Substitutions in a nanobody against a peptidylprolyl isomerase

The target is a eukaryotic peptidylprolyl isomerase: MGVAREVVQPGDGQNYPQPGDTITIHYDGYLYDESQFDSSRQRDAPFKAPIGVGKLIKGWDEAVPQMSVGEKAILTVTGDYGYGASGFPELIPPHATLVFDVELIAIN

The starting nanobody, numbered sequentially along the chain, is: QLQLVESGGGLVQAGGSMRLSCAASRNIIGYAVGWHRQAPGKQRELVAKIKDDTTNYADSVKGRFTISRDNTKNTVYLQMNSLKVEDTAVYYCAAKQIPSPGDYWGQGTQVTVSS

Computed backbone of the complex, before any changes:
Amino acid sequence: MGVAREVVQPGDGQNYPQPGDTITIHYDGYLYDESQFDSSRQRDAPFKAPIGVGKLIKGWDEAVPQMSVGEKAILTVTGDYGYGASGFPELIPPHATLVFDVELIAIN
Amino acid sequence: QLQLVESGGGLVQAGGSMRLSCAASRNIIGYAVGWHRQAPGKQRELVAKIKDDTTNYADSVKGRFTISRDNTKNTVYLQMNSLKVEDTAVYYCAAKQIPSPGDYWGQGTQVTVSS
């Protein structure tokens, strides 16, 4: 199990992303030691991308389709479901477990 | 797909200055954008990186090189001052956005510093 999802605020329970849908998400990303490596909220710019089609790290492609619109969740993503041995230089060490505070704002 | 095109390279005398540009095909807000270089016989190395308002530099270029970004032009610049022969390399622009798994790379621009 490379990603765990803890629901903080339920969504509408009806509108779930399907593979290839464009999701709109705000997120804050943390290392397991709680240091923040990225935040769409600090940029005031939600992230948009296709979901479930290999365009995002595996943890997101697996967990986000389980979220309904309006949901806030904490995703804990093991290294192999994140950036693996490569990491993200200067931000994410190799093999790091990542914690994302995510909010699914919209689908398409 | 994000496409990156480097420009501004060429021949320059030691002690001189040069500015490289990395033009992106779309807006780069939220991307970490970096300049890398590869000298003959050497491994590619990160030279400078910018993400949001945070910049990082390799020790070998601190005080001489400055990375900057113009989001209205979707362009990242590398201003290179006090150039040395050892700065000779192909310079590549690369971009990465969390939570995407991969990098986007340009094709590179040659910088040659003559003594």

All structures and effects on binding are computed, and none has been tested experimentally.

The first round makes I98W/S100W in the binder's CDR3. Ile98 lies against the target's Phe37, Asp38 and Phe88, and the backbones of Ile98 and Ser100 hydrogen-bond to target Tyr27 and Tyr83, respectively. The prediction is that binding falls sharply. The variant cannot be placed reliably, so it is only a guess that two indole rings are too bulky here.

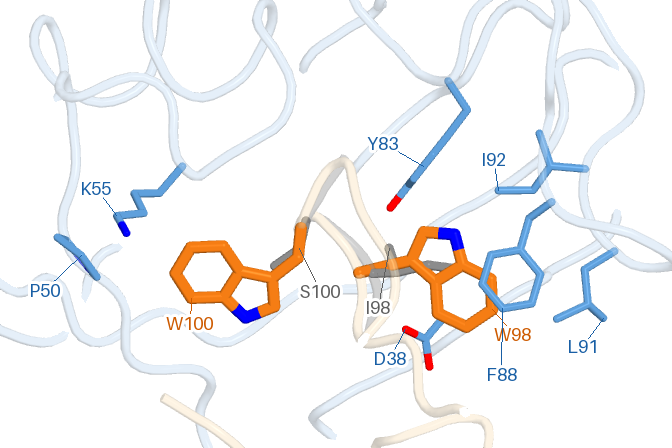
I98W/S100W near target Asp38, Tyr83 and Phe88, with old side chains gray, new ones orange and target residues blue. The close-ups each come from a single predicted structure, whose polar contacts are dashed; only those that persist from model to model count as bonds in the text.

Next comes I29V/G30H/K51T. Ile29 and Gly30 in CDR1 only graze target Arg43, while Lys51 in CDR2 forms a salt bridge with target Asp38 and touches Leu91. Compared with the parent sequence, still the starting design, the variant is predicted to be far worse. No dependable pose emerges, though threonine could not keep that salt bridge.

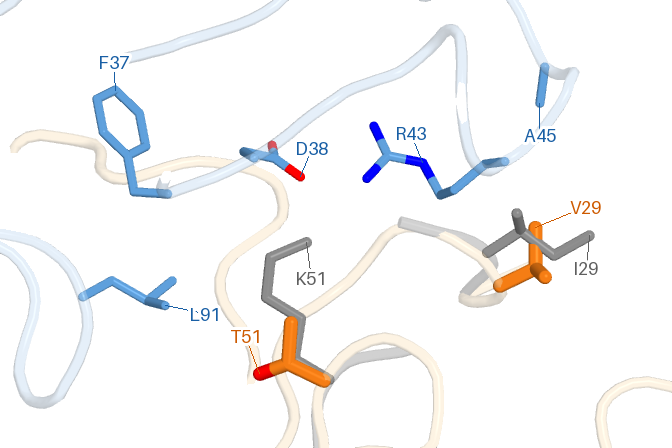
K51T and I29V laid onto the parent's pose, near target Asp38, Arg43 and Leu91.

Q97L/I98L changes Gln97, which rests on target Phe47, along with Ile98 beside target Phe37 and Phe88. The pair likely disfavors complex formation, and strongly. Its contacts are uncertain, and either the lost amide or the shifted branch point at 98 could be responsible.

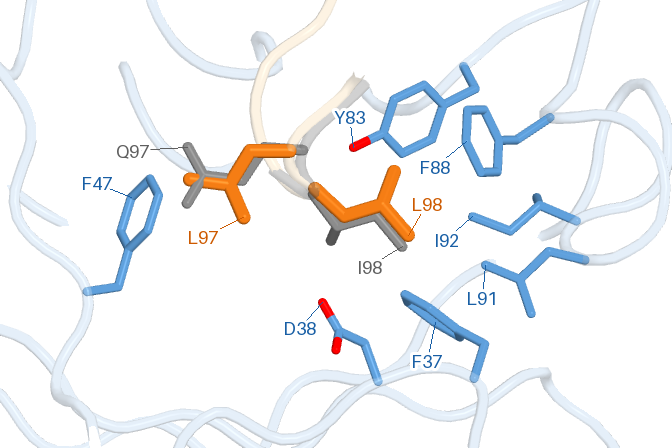
Q97L/I98L with target Phe37, Phe47 and Phe88.

I29Y/P99Y replaces the peripheral Ile29 and also Pro99, which nestles among target Phe47, Ile57 and Trp60 and shares a backbone hydrogen bond with Ile57. Of the two sequences, the better predicted binder is the parent, by far. There is no trustworthy pose, but tyrosine may simply overfill a pocket that suits a compact ring.

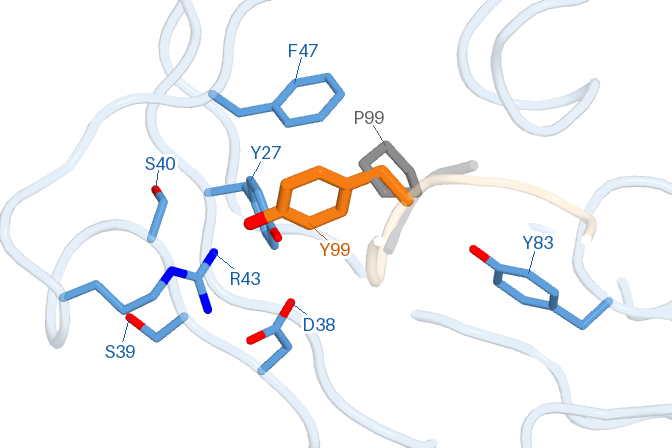
P99Y laid onto the parent's pose, near target Tyr27, Phe47 and Tyr83.

I29L/I98L swaps two isoleucines for their isomer, one skimming target Arg43 and Ala45, the other against target Phe37, Asp38 and Phe88. The variant is predicted to underperform the parent sequence, and its placement is unclear. Both variants carrying Leu98 have lost, hinting that shape matters there, although neither isolates it.

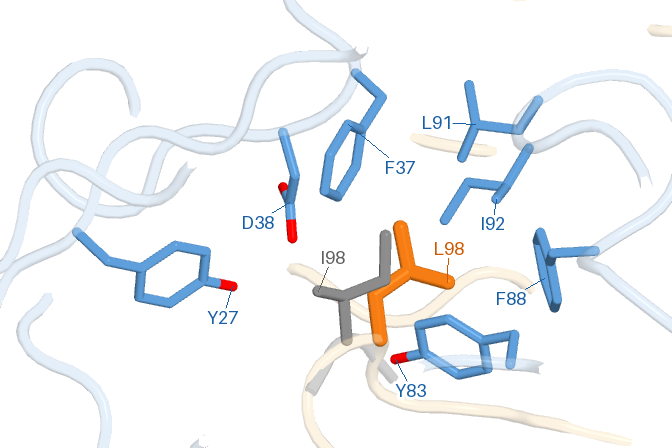
I98L among target Tyr27, Phe37, Asp38 and Phe88.

D52G/P99G removes the binder's Asp52, salt-bridged to target Arg43 but close to the like-charged Asp38, and the Pro99 ring next to target Trp60. Here the call is a steep drop in predicted binding. The model settles on no clear arrangement. Glycines would give up both the charge pair and the ring's packing, and probably loosen the loops.

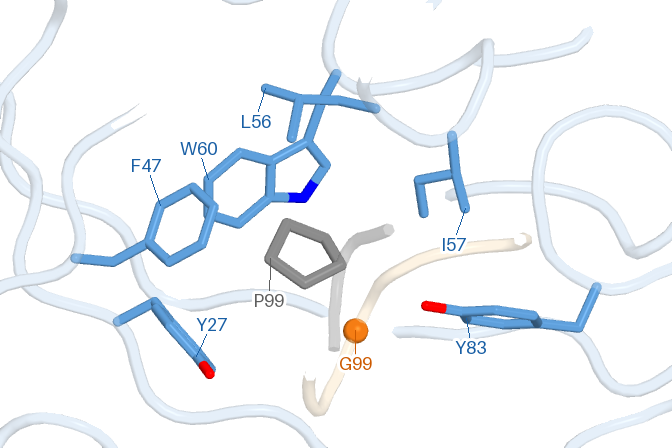
P99G laid onto the parent's pose, with target Phe47, Ile57 and Trp60.

I29L/G30A stays within CDR1, where both residues just brush target Arg43. Set against the parent sequence, it is predicted to bind worse, and no reliable pose results. Such light contacts do not explain the loss; a change in loop conformation is one possibility.

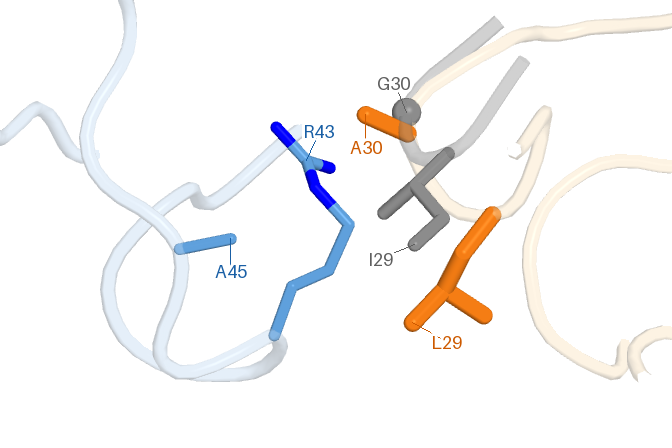
I29L/G30A beside target Arg43 and Ala45.

N56R/K96M/P99F alters Asn56, which scarcely reaches target Glu90, Lys96, which leans on target Phe88, and Pro99 in its pocket. Together they likely hinder complex formation severely. The new contacts cannot be read, but the result fits the idea that an aromatic ring is a poor replacement for Pro99.

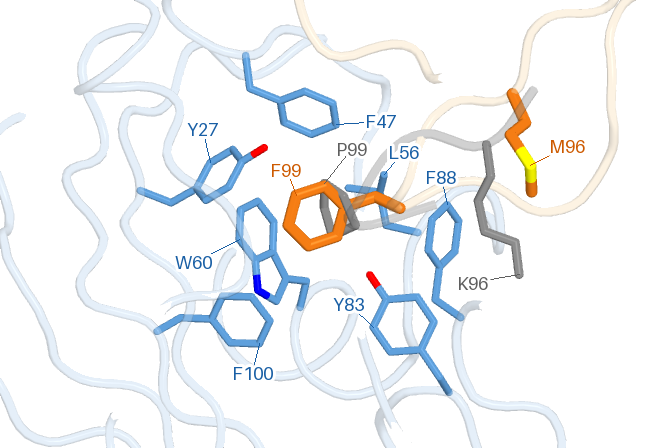
K96M and P99F with target Phe47, Trp60 and Phe88.

G30E/I98M/S100R puts flexible side chains in place of Gly30 near target Arg43, Ile98 against target Phe37, and Ser100, whose backbone bonds to target Tyr83. In predicted binding it falls short of the parent sequence. With the pose uncertain, there is no telling whether Glu30 reaches the arginine, or which substitution is costly.

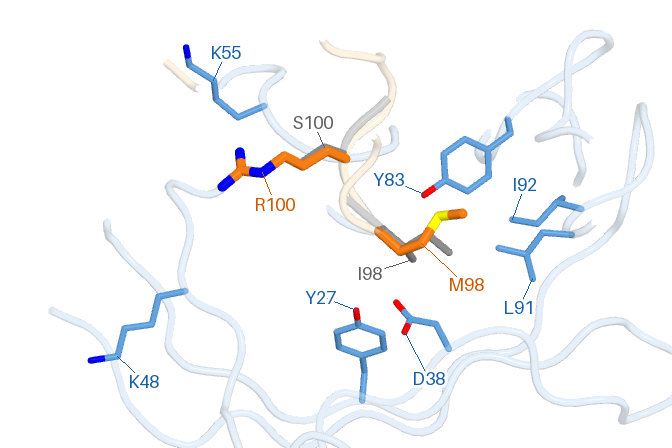
I98M and S100R with target Tyr27, Asp38, Lys55 and Tyr83.

K96R/P101K changes the flanks of the CDR3 tip, where Lys96 touches target Phe88 and Pro101 touches target Leu56. This variant is predicted to outperform the parent sequence, and takes its place. Arg96 lies against target Tyr83 and Phe88 and hydrogen-bonds to the backbone of Gly87. Lys101 runs along target Lys55, Leu56 and Ile57, making a backbone-to-backbone hydrogen bond with Lys55, and binder Ile98 picks up target Tyr83. Arginine offers more reach and more donors, and replacing proline frees a backbone NH, so either substitution may contribute.

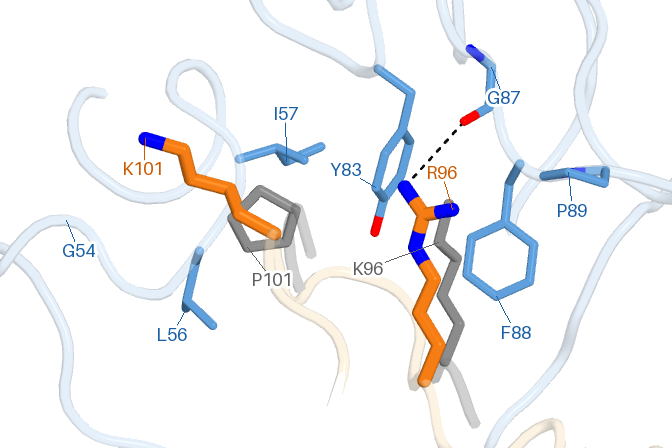
K96R/P101K with target Leu56, Ile57, Tyr83, Gly87 and Phe88.

R96K/Q97I returns Arg96, with its contacts to target Tyr83, Gly87 and Phe88, to lysine, and replaces Gln97 on target Phe47. The predicted verdict is that binding is far down. No pose is convincing. Losing the arginine's contacts could matter, as could a β-branched residue constraining the loop at 97.

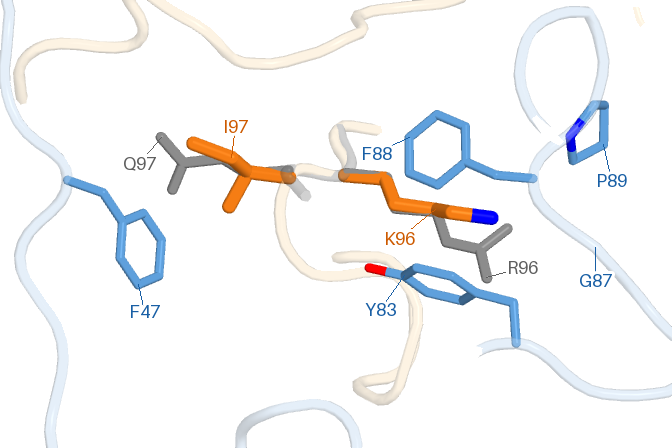
R96K/Q97I laid onto the parent's pose, near target Phe47, Gly87 and Phe88.

P99V/S100W exchanges the proline beside target Trp60 and the serine bonded to target Tyr83. Relative to the parent sequence, modeled binding is much worse, and the geometry is unresolved. Valine is close to proline in size, so the loop may need the ring itself, or tryptophan may not fit at 100.

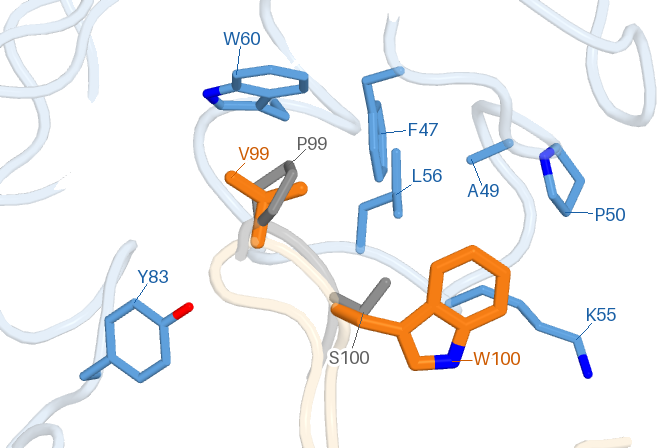
P99V/S100W with target Phe47, Leu56, Trp60 and Tyr83.

G30S/K51H/Q97E spans all three loops. Gly30 grazes target Arg43, Lys51 pairs with target Asp38 but sits near that same positive arginine, and Gln97 rests on target Phe47. The set likely favors complex formation, and is carried into the parent sequence. Ser30 now packs against target Arg43, His51 hydrogen-bonds to target Asp38 while still touching Leu91, and Glu97 stays on target Phe47. Binder Ile98 trades packing with target Tyr83 for Tyr27, and binder Lys49 slips off target Glu90. Largely neutral histidine may satisfy the aspartate without repelling the arginine, though its share of the gain is unknown.

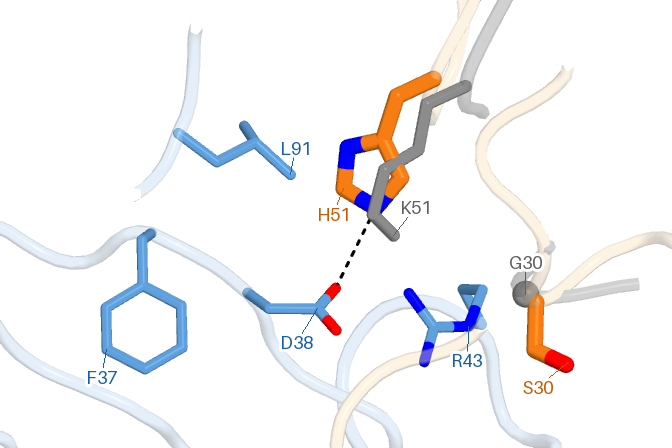
G30S and K51H with target Asp38, Arg43 and Leu91.

I29A/I98P trims Ile29 at the rim and replaces Ile98, now packed against target Tyr27, Phe37, Asp38 and Phe88. Between variant and parent sequence, the parent is expected to bind much better. Pro98 keeps the backbone hydrogen bond to target Tyr27 but loses packing with Tyr27 and Phe37. Binder Asp52 also stops packing against target Arg43. Contacts gained by binder Lys49 and Pro99 apparently cannot offset a less well filled aromatic patch.

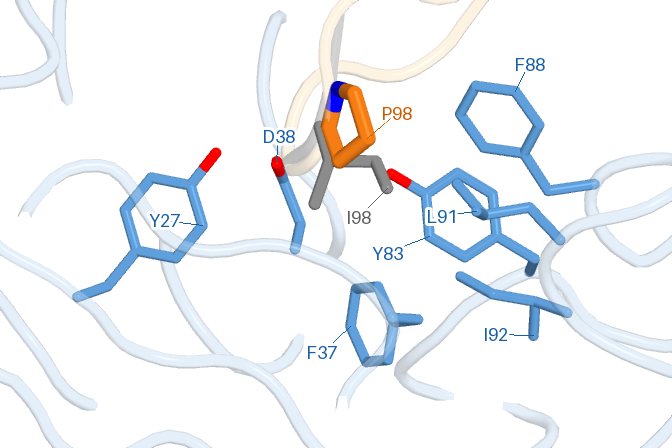
I98P among target Tyr27, Phe37, Asp38 and Phe88.

A32V/H51N enlarges Ala32, which touches target Phe88, and shortens His51, the partner of target Asp38. The variant is predicted to trail the parent sequence. Val32 still meets Phe88, but Asn51 loses the hydrogen bond and only skims target Phe37 and Leu91, while binder Ile98 loses its packing with target Tyr27. Asparagine may be too short to reach the aspartate.

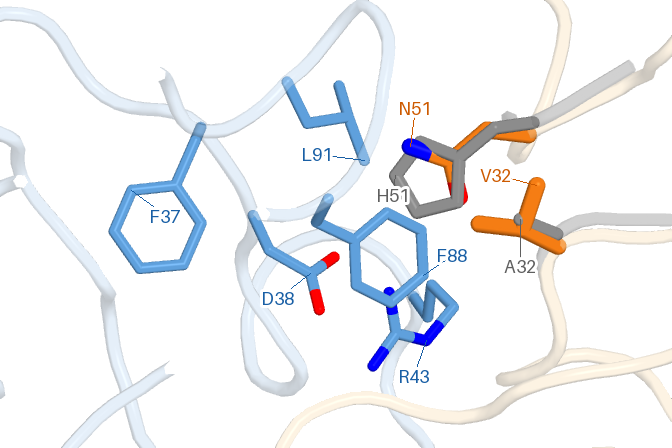
A32V/H51N with target Asp38, Phe88 and Leu91.

I29V/N56R/S100G changes Ile29 near target Arg43 and Ala45, Asn56, now against target Glu90, and Ser100 at target Tyr83. The forecast is a large fall in binding. Yet Val29 keeps its light contacts, Arg56 gains a salt bridge to Glu90, and Gly100 retains the backbone hydrogen bond. The contacts do not account for this result; perhaps glycine makes CDR3 too mobile.

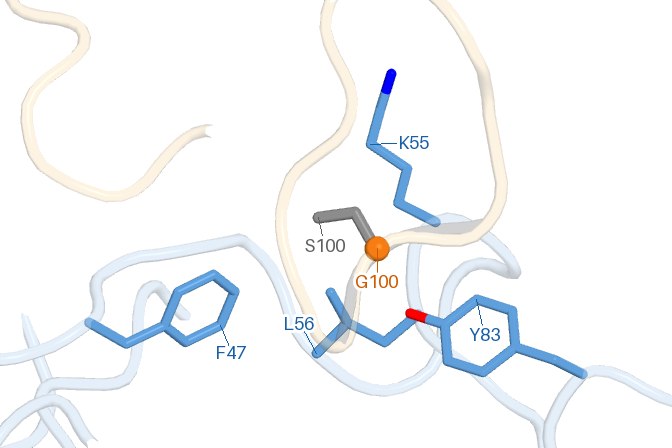
S100G with target Phe47, Lys55, Leu56 and Tyr83.

I98P/S100T replaces Ile98 in the target's aromatic patch and adds a methyl group to Ser100, by target Tyr83. Against the parent sequence, computed binding comes out far worse. Thr100 keeps its backbone bond and gains target Phe47 and Leu56, but Pro98 again gives up packing with target Tyr27 and Phe37. That recurring loss points toward the proline, without isolating it.

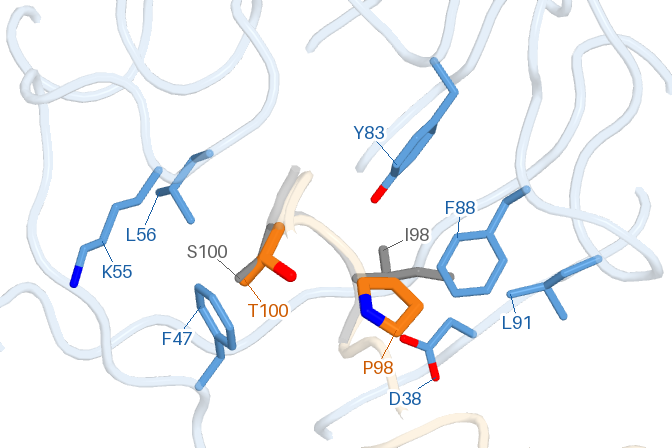
I98P/S100T with target Asp38, Phe47, Leu56 and Phe88.

E97I/P99S/K101I changes Glu97 on target Phe47, Pro99 in the pocket, and Lys101, which follows target Lys55 to Ile57 and hydrogen-bonds to the backbones of Gly54 and Lys55. This combination likely works heavily against complex formation. No firm pose is available, but serine seems a poor match for a hydrophobic pocket, and isoleucine lacks lysine's side-chain donor.

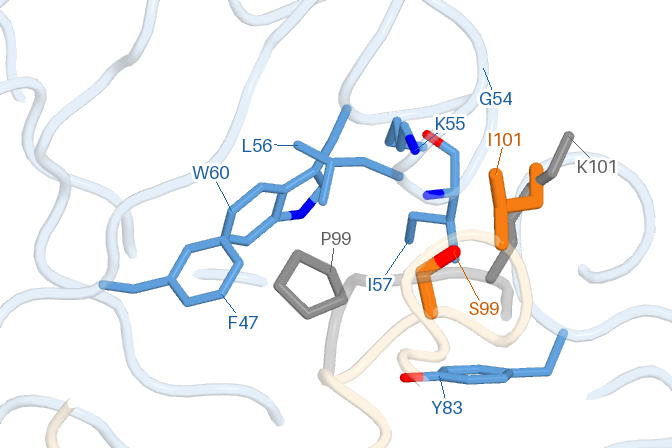
P99S and K101I with target Gly54, Lys55, Ile57 and Trp60.

The best design therefore carries G30S/K51H/K96R/Q97E/P101K. It is predicted to bind far better than the start, with moderate confidence in its modeled interface.

Its sequence is: QLQLVESGGGLVQAGGSMRLSCAASRNIISYAVGWHRQAPGKQRELVAKIHDDTTNYADSVKGRFTISRDNTKNTVYLQMNSLKVEDTAVYYCAAREIPSKGDYWGQGTQVTVSS

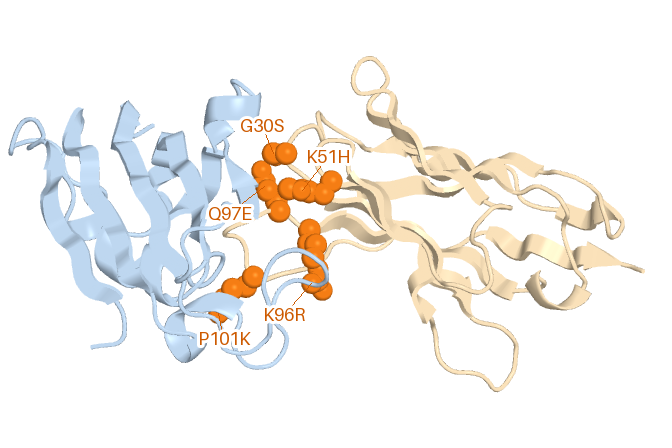
The whole final complex, target pale blue and binder pale orange, with side chains that differ from the start as orange spheres.

The predictions favor a binder whose CDR3 fits the target's aromatic pocket closely: isoleucine at 98 against target Tyr27, Phe37 and Phe88, proline at 99 among target Phe47, Ile57 and Trp60, and serine at 100. The backbone of this stretch hydrogen-bonds to target Tyr27, Ile57 and Tyr83. On its flanks they favor long side chains with hydrogen-bond donors, Arg96 on target Phe88 and Lys101 along target Gly54 to Ile57, together with polar glutamate or glutamine at 97.

Outside CDR3, the preferred arrangement has histidine at 51 bonding to target Asp38, Ser30 and Asp52 meeting target Arg43, and a small Ala32 beside target Phe88. The predictions argue against replacing binder residues 98 to 100, putting leucine or isoleucine at 97, or shortening 51 to threonine or asparagine. Every variant that changes Ile29 also loses, despite its slight contact. Because substitutions always come in groups, these preferences are inferences from combinations, best supported where different variants agree.